# Fitting an antibody to an acyl carrier protein

An acidic surface with exposed hydrocarbon poses a double problem: a binder must cover the nonpolar side chains without stranding the charged ones beside them. Such a surface was offered by an acyl carrier protein from *Pedobacter steynii*, and the binder was an antibody Fv. Every structure and binding effect described here was computed, not measured.

Target sequence: MKKLTETDLMVLDSILEACPTEKVERYLAPGASLADDLGLSRHEINLIGFTVEQELQYRGFPALTDEQILSWEKVQDIIDAVVGITAANSK

Starting design: VH: EVQLVESGGGLVQPGRSLRLSCTTSGFSIGIYRMSWFRQAPGKGLEWVGFILVAFGDVTAEYAAFVKGRFTISRDDSRSIAYLQMTSLKPEDTAVYYCSRSKFSRFRFTYWGQGTLVTVSS VL: DILMTQTPLSLSVTPGQPASISCKSSQSLLDSDGINKLYWYLQKPGQSPQLLIYEASNRASGVPERFSGSGSGTDFTLKIRRVEAEDVGVYYCMQALTSPWTFGQGTKVEIK

This is the structural model for those sequences.
Amino acid sequence: MKKLTETDLMVLDSILEACPTEKVERYLAPGASLADDLGLSRHEINLIGFTVEQELQYRGFPALTDEQILSWEKVQDIIDAVVGITAANSK
Amino acid sequence: EVQLVESGGGLVQPGRSLRLSCTTSGFSIGIYRMSWFRQAPGKGLEWVGFILVAFGDVTAEYAAFVKGRFTISRDDSRSIAYLQMTSLKPEDTAVYYCSRSKFSRFRFTYWGQGTLVTVSS
Amino acid sequence: DILMTQTPLSLSVTPGQPASISCKSSQSLLDSDGINKLYWYLQKPGQSPQLLIYEASNRASGVPERFSGSGSGTDFTLKIRRVEAEDVGVYYCMQALTSPWTFGQGTKVEIK
């Protein structure tokens, strides 16, 4: 397990804020399947995407694309999307 | 309802140990950053340290004055965070507070009532 | 460590008048994420601290609109547009940019 980053923590918070379900609280991990392990519906995954987008915008980063959000299957996919945005716009 | 209650304070002699408890309810302690603060009588607030566990990894950080004497831990099954204090000094005399925040945003909205630790001969 | 300096350390205010508290940090609190990691707390007599302002300018839930925060970088201000009797206590700024997190000395606000 690599060292936790600010991006990891922000994504974790966004998931928990959007979908504070018992499965999410118990099984949240980078390798967890959003649908299978966390039990999240497409609607709930879209809500997570909106929540992450709001955090990115508050911090002054570009928004996610719909294509990115639709592609997410694991928690790590969300982390990777945010890392891509923040690394590209880091100064 | 979110609640935090500190306990375990009291009068102790210098050099001794004391464990404080932060008993929580109304939330899952395992998904928050749990922090300890202190306030010496008539003085300002001072951060002591925090603990968080995310993705199976424990992260804890402490103020410099701790110098390895204090350890923060938690017991998720009991919903309790602990502050283990050793080698206590008179300057550790303070009211100790616990509070929670999100992992990445440091908003300490909920505080306990505090527990007084007096270190004196 | 980041030094946080508040002025004034004590303030006596006539009810209904404005109050202003300055907080200066020894280095910029503007993080790489574009957020100023500066927080304001009020500790009323005999009570635990309560959060007023987070990230320089956002009012916490339930905080009256008469409180506002402003500033960026090293200079921050808390303003109370019209001080009320319930606003008495000690006000603290805190930085959470880098460990150790540090507080200002506090500003005691009293009613004249």
């Amino acid at each position: 397990m690599k060292k936790l980053t600010e991006t990891d923590l922000m994504v974790l918070d966004s998931i928990l804020e959007a979908c504070p379900t018992e499965k999410v609280e118990r099984y949240l991990a980078p390798g967890a399947s959003l649908a299978d392990d966390l039990g999240l519906s497409r609607h709930e995954i879209n809500l997570i995407g909106f929540t992450v987008e709001q955090e990115l915008q508050y911090r002054g980063f570009p928004a996610l694309t719909d294509e990115q959000i639709l592609s997410w299957e694991k928690v790590q996919d969300i982390i990777d999307a945010v890392v891509g945005i923040t690394a590209a716009n880091s100064k | 309802e979110v609640q935090l209650v500190e306990s375990g304070g009291g009068l102790v002699q210098p050099g001794r140990s004391l464990r404080l408890s932060c008993t929580t309810s109304g939330f899952s302690i395992g998904i928050y950053r749990m922090s300890w603060f202190r306030q010496a009588p008539g003085k300002g607030l001072e951060w002591v340290g925090f603990i968080l566990v995310a993705f199976g990894d424990v992260t804890a950080e402490y103020a410099a004055f701790v110098k390895g004497r204090f350890t923060i831990s938690r017991d998720d099954s009991r919903s309790i965070a602990y502050l283990q204090m050793t080698s206590l000094k008179p300057e550790d005399t303070a009211v100790y507070y616990c509070s929670r925040s999100k992992f990445s945003r440091f908003r300490f909205t909920y505080w306990g009532q505090g527990t007084l630790v007096t270190v004196s001969s | 460590d980041i030094l946080m300096t508040q002025t004034p350390l004590s303030l006596s205010v006539t009810p209904g008048q404005p109050a202003s508290i300055s907080c200066k940090s020894s280095q910029s609190l503007l993080d790489s994420d574009g957020i100023n990691k500066l927080y304001w707390y009020l500790q009323k007599p005999g009570q635990s601290p309560q959060l007023l302002i987070y990230e320089a300018s956002n009012r916490a839930s339930g905080v009256p609109e008469r409180f506002s925060g402003s500033g960026s970088g090293t200079d921050f201000t808390l303003k109370i547009r019209r001080v009320e009797a319930e606003d008495v206590g000690v006000y603290y700024c805190m930085q959470a940019l880098t460990s150790p997190w540090t507080f200002g000395q506090g500003t005691k606000v009293e009613i004249k």

The prefixes H: and L: mark the antibody's heavy and light chains, and unprefixed residues belong to the target. Numbering is sequential along each chain. Each step was compared with the working design, the best found up to that point.

## Step 1: phenylalanine in place of H:Ile31

Relative to the starting design, predicted binding improved. In CDR-H1, the ring lay against Leu16 and Glu25, just as isoleucine had. With the partners unchanged, the gain may have come from a broader face covering them more fully. The mutation entered the working design.

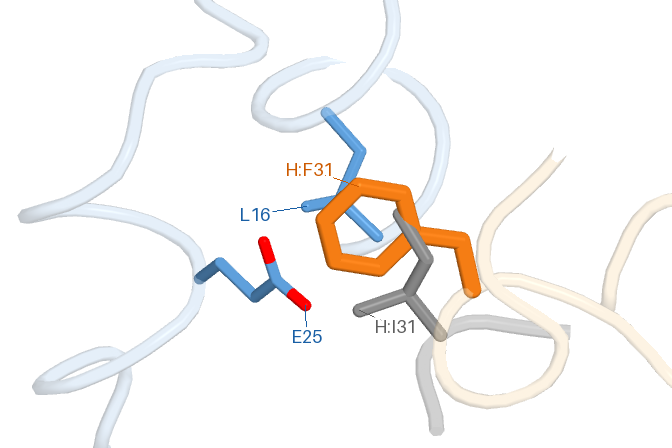
Phenylalanine in place of H:Ile31 beside Leu16 and Glu25, with the old side chain gray, the new one orange and target residues blue. Throughout, dashed lines are the polar contacts of just the one model drawn; the discussion ignores those that don't recur across predictions.

## Step 2: prolines in place of H:Leu52 and H:Phe55

The computed outcome was a steep decline in binding. H:Phe55, in CDR-H2, had nestled among Leu4, Asp8, Leu12, Leu28, Ala29, Pro30 and Ile79. The antibody now adopted a different pose, with H:Pro55 only grazing Met1 and Lys3, and position 52 losing its faint touch on Leu4. Losing the ring and constraining the backbone could both have contributed. The pair was discarded.

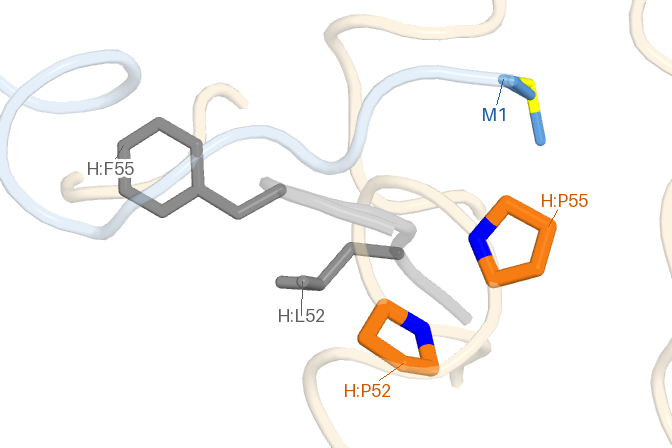
Prolines in place of H:Leu52 and H:Phe55 near Met1, with the old binder laid onto the new pose.

## Step 3: leucine in place of H:Phe55, valine in place of L:Ile35

These mutations seemed to hurt modelled binding and were dropped. Leucine retained much of the ring's pocket but no longer reached Asp8 or Ile79. Valine, in CDR-L1, still met Tyr58 and Arg59. The contacts pointed to an underfilled pocket, though neither mutation was tested alone.

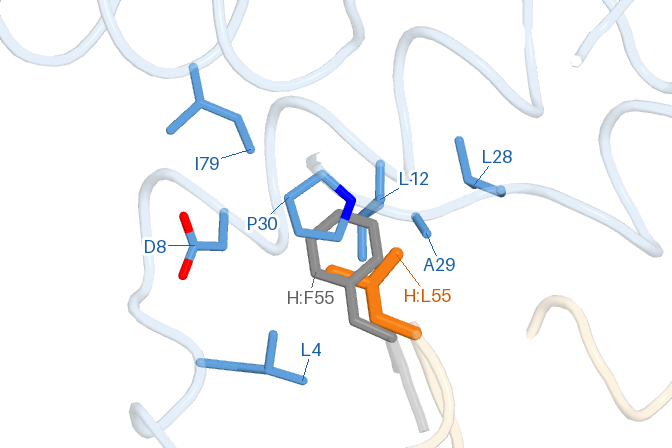
Leucine in place of H:Phe55 among Leu4, Asp8, Leu12, Leu28, Ala29, Pro30 and Ile79.

## Step 4: leucines in place of H:Ala54 and H:Phe55

Were the binder to take on this pair, the expected result would be a large loss of binding. H:Leu54 added Leu12 to alanine's contact with Leu4, but H:Leu55 held only Ala29 and Pro30. Extra bulk next door apparently could not substitute for the ring, and neither mutation was kept.

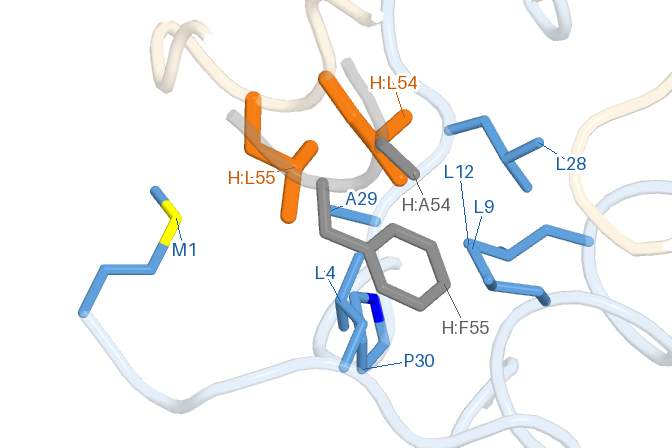
Leucines in place of H:Ala54 and H:Phe55 near Leu4, Leu12, Ala29 and Pro30.

## Step 5: aspartate in place of H:Ser104, tryptophan in place of H:Arg105

This CDR-H3 pair was predicted to be strongly affinity-reducing and was rejected. Serine had lain against Leu9 and Met10 and hydrogen-bonded to Asp13. Arginine had formed a salt bridge with the target's Glu55 and leaned on Tyr58. The mutant could not be placed reliably. A carboxylate facing Asp13 was a plausible cause, as was the bulky indole.

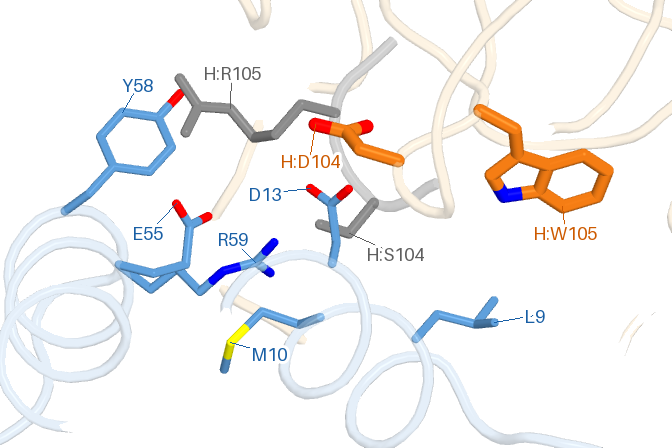
Aspartate in place of H:Ser104 and tryptophan in place of H:Arg105, with Leu9, Met10, Asp13, Glu55, Tyr58 and Arg59.

## Step 6: methionine in place of H:Arg33, tryptophan in place of H:Asp57, arginine in place of H:Lys102, lysine in place of H:Arg105

Against the working design, computed binding deteriorated sharply. Tryptophan found Lys3 and Leu4, H:Arg102 stayed on Asp13, and H:Lys105 left Tyr58 but formed salt bridges with Glu17 and Glu55. However, position 33 lost its light touch on Leu9, and hydrophobic contacts with Leu4, Leu12 and Ile79 were lost elsewhere. The new contacts apparently did not compensate for poorer packing, and the set was discarded.

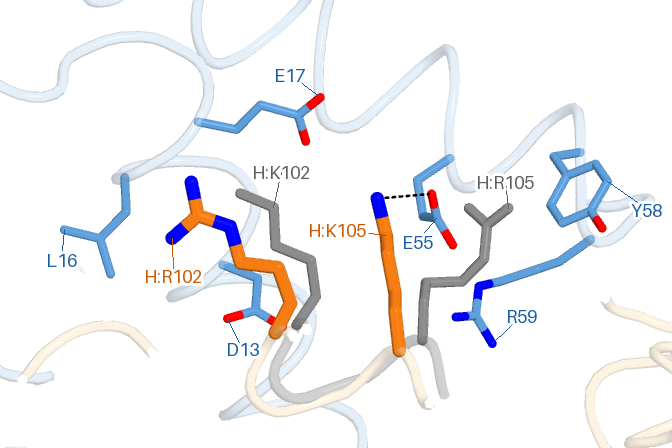
Arginine in place of H:Lys102 and lysine in place of H:Arg105 near Asp13, Glu17, Glu55 and Tyr58.

## Step 7: valine in place of L:Glu55

The predicted outcome was a severe decline in binding. This CDR-L2 glutamate had both touched Tyr58 and hydrogen-bonded to it. Valine preserved the touch but could not make the bond, and heavy-chain contacts with Leu4, Asp13 and Ile79 also slipped. The bond may have helped seat the whole antibody. Glutamate stayed.

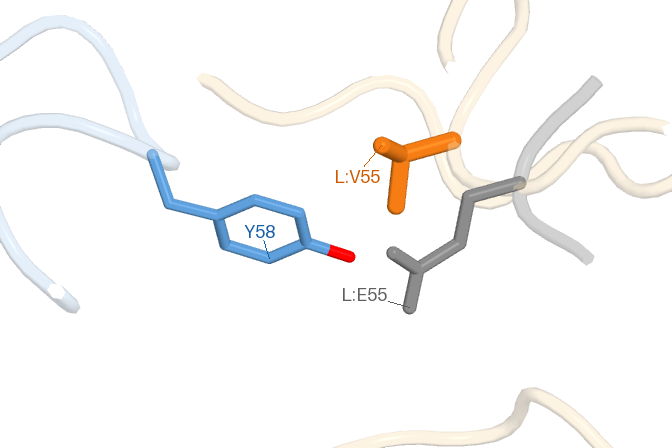
Valine in place of L:Glu55 beside Tyr58.

## Step 8: alanine in place of H:Phe103

This mutation appeared to weaken binding in the model and was not kept. The CDR-H3 ring had covered Leu9, Leu12, Asp13 and Leu16 along a target helix. Alanine retained only the Leu9 contact and the backbone hydrogen bond to Asp13. H:Phe31 and H:Leu52 picked up contacts with Leu12 and Leu9, respectively, but a methyl group was probably too small for this site.

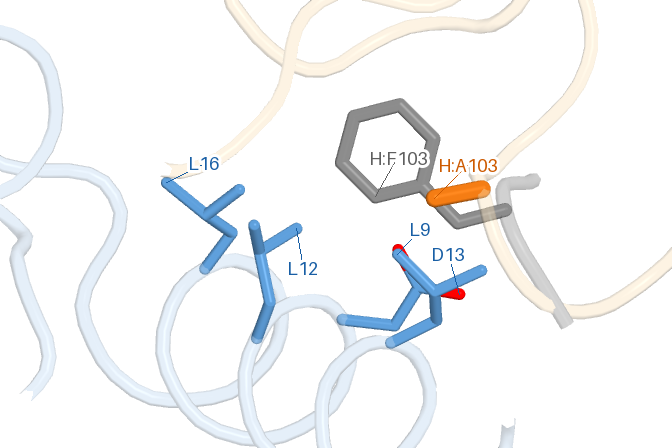
Alanine in place of H:Phe103 against Leu9, Leu12, Asp13 and Leu16.

## Step 9: serines in place of H:Ala54 and H:Asp57, alanine in place of H:Arg105, glutamate in place of L:Ser32

With these mutations, the binder would be expected to lose much of its binding. No dependable pose emerged, and the set was dropped. H:Ala54 had touched Leu4, H:Arg105 had engaged Glu55 and Tyr58, and L:Ser32 had brushed Phe61 and Lys91. The set added polarity at Leu4 and removed a salt bridge, but no single cause could be assigned.

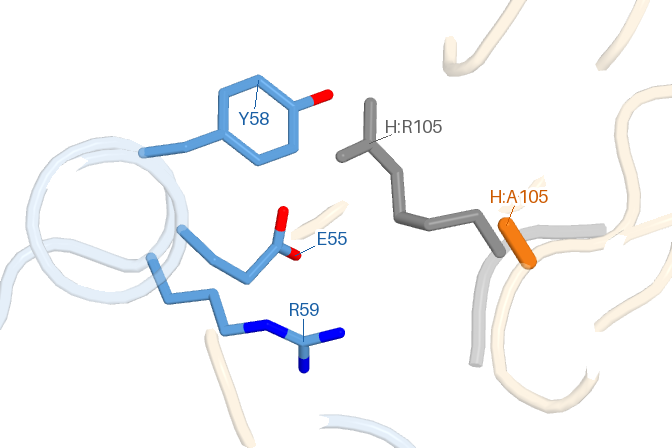
Alanine in place of H:Arg105, with Glu55, Tyr58 and Arg59.

## Step 10: glutamate in place of H:Arg33

This charge reversal was computed to be strongly affinity-reducing, and it left no trustworthy pose. The CDR-H1 arginine had only skimmed Leu9, so direct contacts did not explain the loss. It may have supported the neighboring loops or complemented the target's overall negative charge. Arginine was retained.

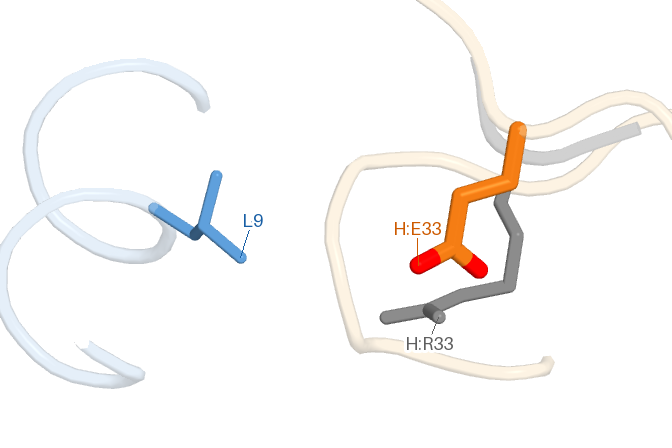
Glutamate in place of H:Arg33 near Leu9.

## Step 11: aspartate in place of L:Glu55

Predicted binding persisted essentially unchanged. The shorter acid gave up packing against Tyr58 but kept the hydrogen bond, the converse of valine in step 7. Together, the two variants suggested that the polar interaction mattered more than the packing. The working design kept glutamate.

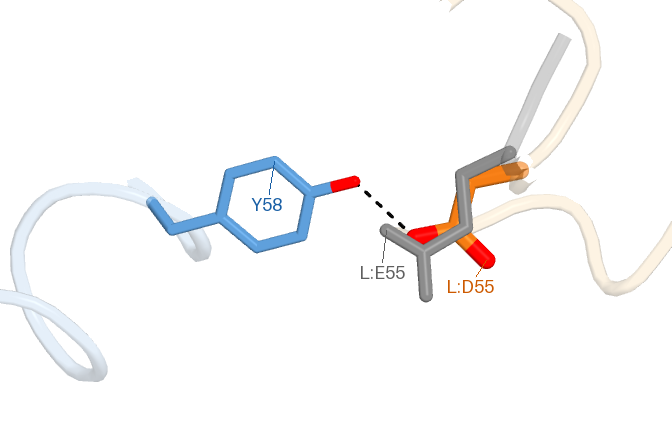
Aspartate in place of L:Glu55 beside Tyr58.

## Step 12: glutamine in place of H:Asp57, leucine in place of H:Phe103

The modelled outcome was an improvement in binding, and both mutations were carried forward. Aspartate had made no lasting contact in the working design, whereas the longer, neutral glutamine reached Met1 and Leu4. Leucine relinquished Leu16 but held Leu9, Leu12 and Asp13, including the backbone hydrogen bond. H:Leu52 also settled onto Leu9. The credit belonged to the pair.

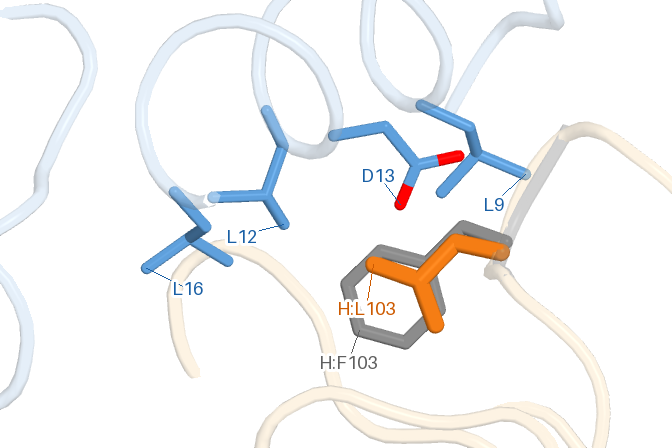
Leucine in place of H:Phe103 against Leu9, Leu12, Asp13 and Leu16.

## Step 13: arginine in place of H:Gly30, asparagines in place of H:Arg105 and L:Asp31, valine in place of L:Leu97

This set seemed to help computed binding and joined the working design. H:Arg30 made a new hydrogen bond to the backbone of Glu25, and L:Asn31 made one to Glu6, which an aspartate would tend to repel. H:Asn105 barely reached Asp13, surrendering the Glu55 salt bridge and Tyr58 contact but removing a positive charge near Arg59. L:Val97, like the leucine before it, stayed clear of the target. The contributions could not be separated, but that salt bridge was evidently dispensable here.

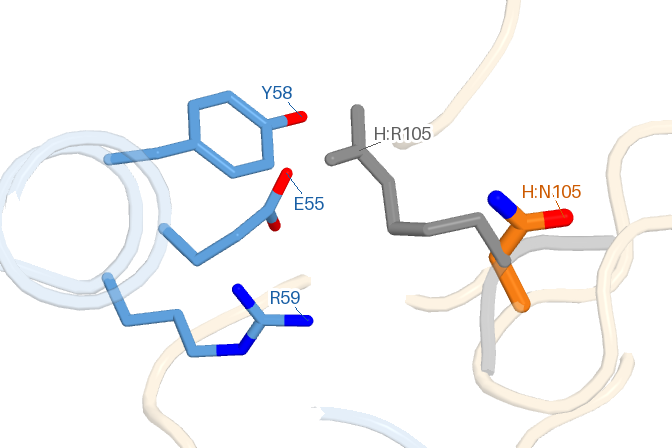
Asparagine in place of H:Arg105, with Glu55, Tyr58 and Arg59.

## Step 14: phenylalanine in place of H:Leu103

Restoring the ring would be expected to leave binding about the same. It regained packing against Asp13 and Leu16, yet offered no clear advantage, so leucine stayed. Either large hydrophobic residue apparently sufficed, which hinted that glutamine had supplied the gain in step 12.

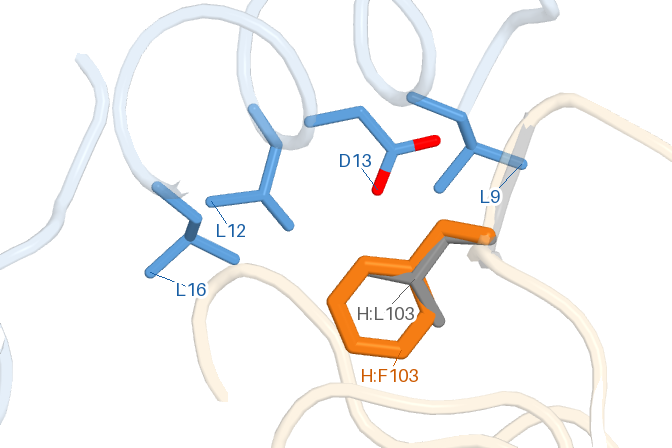
Phenylalanine in place of H:Leu103 against Leu9, Leu12, Asp13 and Leu16.

## Step 15: tyrosine in place of H:Phe55, glycine in place of H:Ser104, histidine in place of L:Asp33, arginine in place of L:Tyr54

The prediction for this set was a large reduction in affinity. Tyrosine lost Leu28 and Ile79, perhaps because its hydroxyl suited the nonpolar pocket poorly. Glycine kept only the backbone hydrogen bond to Asp13. Histidine abandoned the salt bridge with Arg59 for contacts with Phe61 and Thr86, while framework position L:54 still only grazed Tyr58. Several of these losses could have mattered, and the set was rejected.

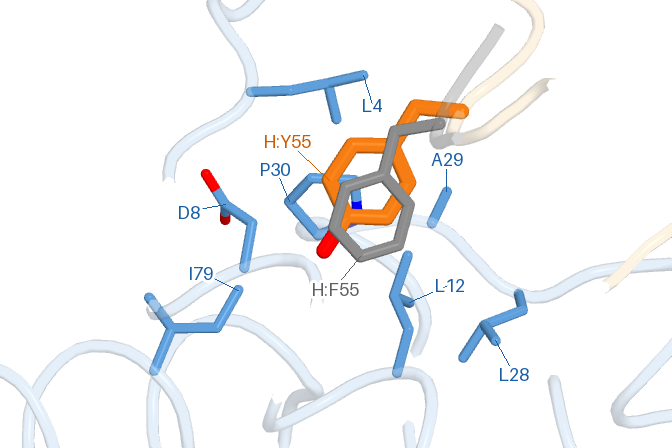
Tyrosine in place of H:Phe55 among Leu4, Asp8, Leu12, Leu28, Ala29, Pro30 and Ile79.

## The resulting design

The best design combined the mutations of steps 1, 12 and 13. It had a confidently modelled interface and was predicted to bind far better than the starting antibody.

Final design: VH: EVQLVESGGGLVQPGRSLRLSCTTSGFSIRFYRMSWFRQAPGKGLEWVGFILVAFGQVTAEYAAFVKGRFTISRDDSRSIAYLQMTSLKPEDTAVYYCSRSKLSNFRFTYWGQGTLVTVSS VL: DILMTQTPLSLSVTPGQPASISCKSSQSLLNSDGINKLYWYLQKPGQSPQLLIYEASNRASGVPERFSGSGSGTDFTLKIRRVEAEDVGVYYCMQAVTSPWTFGQGTKVEIK

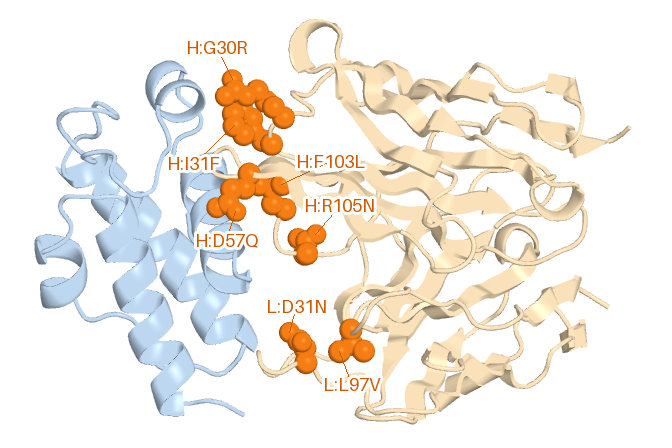
The final complex, with the target pale blue, the binder pale orange and side chains that differ from the start shown as orange spheres.

## What the target asked of a binder

The predictions favored a hydrophobic center: phenylalanine at H:55 in the pocket lined by Leu4, Leu12, Leu28 and Ile79, leucine or phenylalanine at H:103 over Leu9 and Leu12, and phenylalanine at H:31 against Leu16. Every replacement of H:Phe55 fared worse, although each came with other mutations.

Around that center, they favored matched polar partners. An acid at L:55 hydrogen-bonded to Tyr58, and the best design kept H:Ser104 on Asp13, H:Lys102 on Glu17 and L:Asp33 on Arg59. At the rim, H:Arg30, H:Gln57 and L:Asn31 arrived in successful combinations and bonded to the Glu25 backbone, the Lys2 backbone and Glu6, respectively.

The predictions argued most directly against alanine at H:103, valine at L:55 and glutamate at H:33. With less certainty, they also discouraged prolines in CDR-H2 and an acid facing Asp13.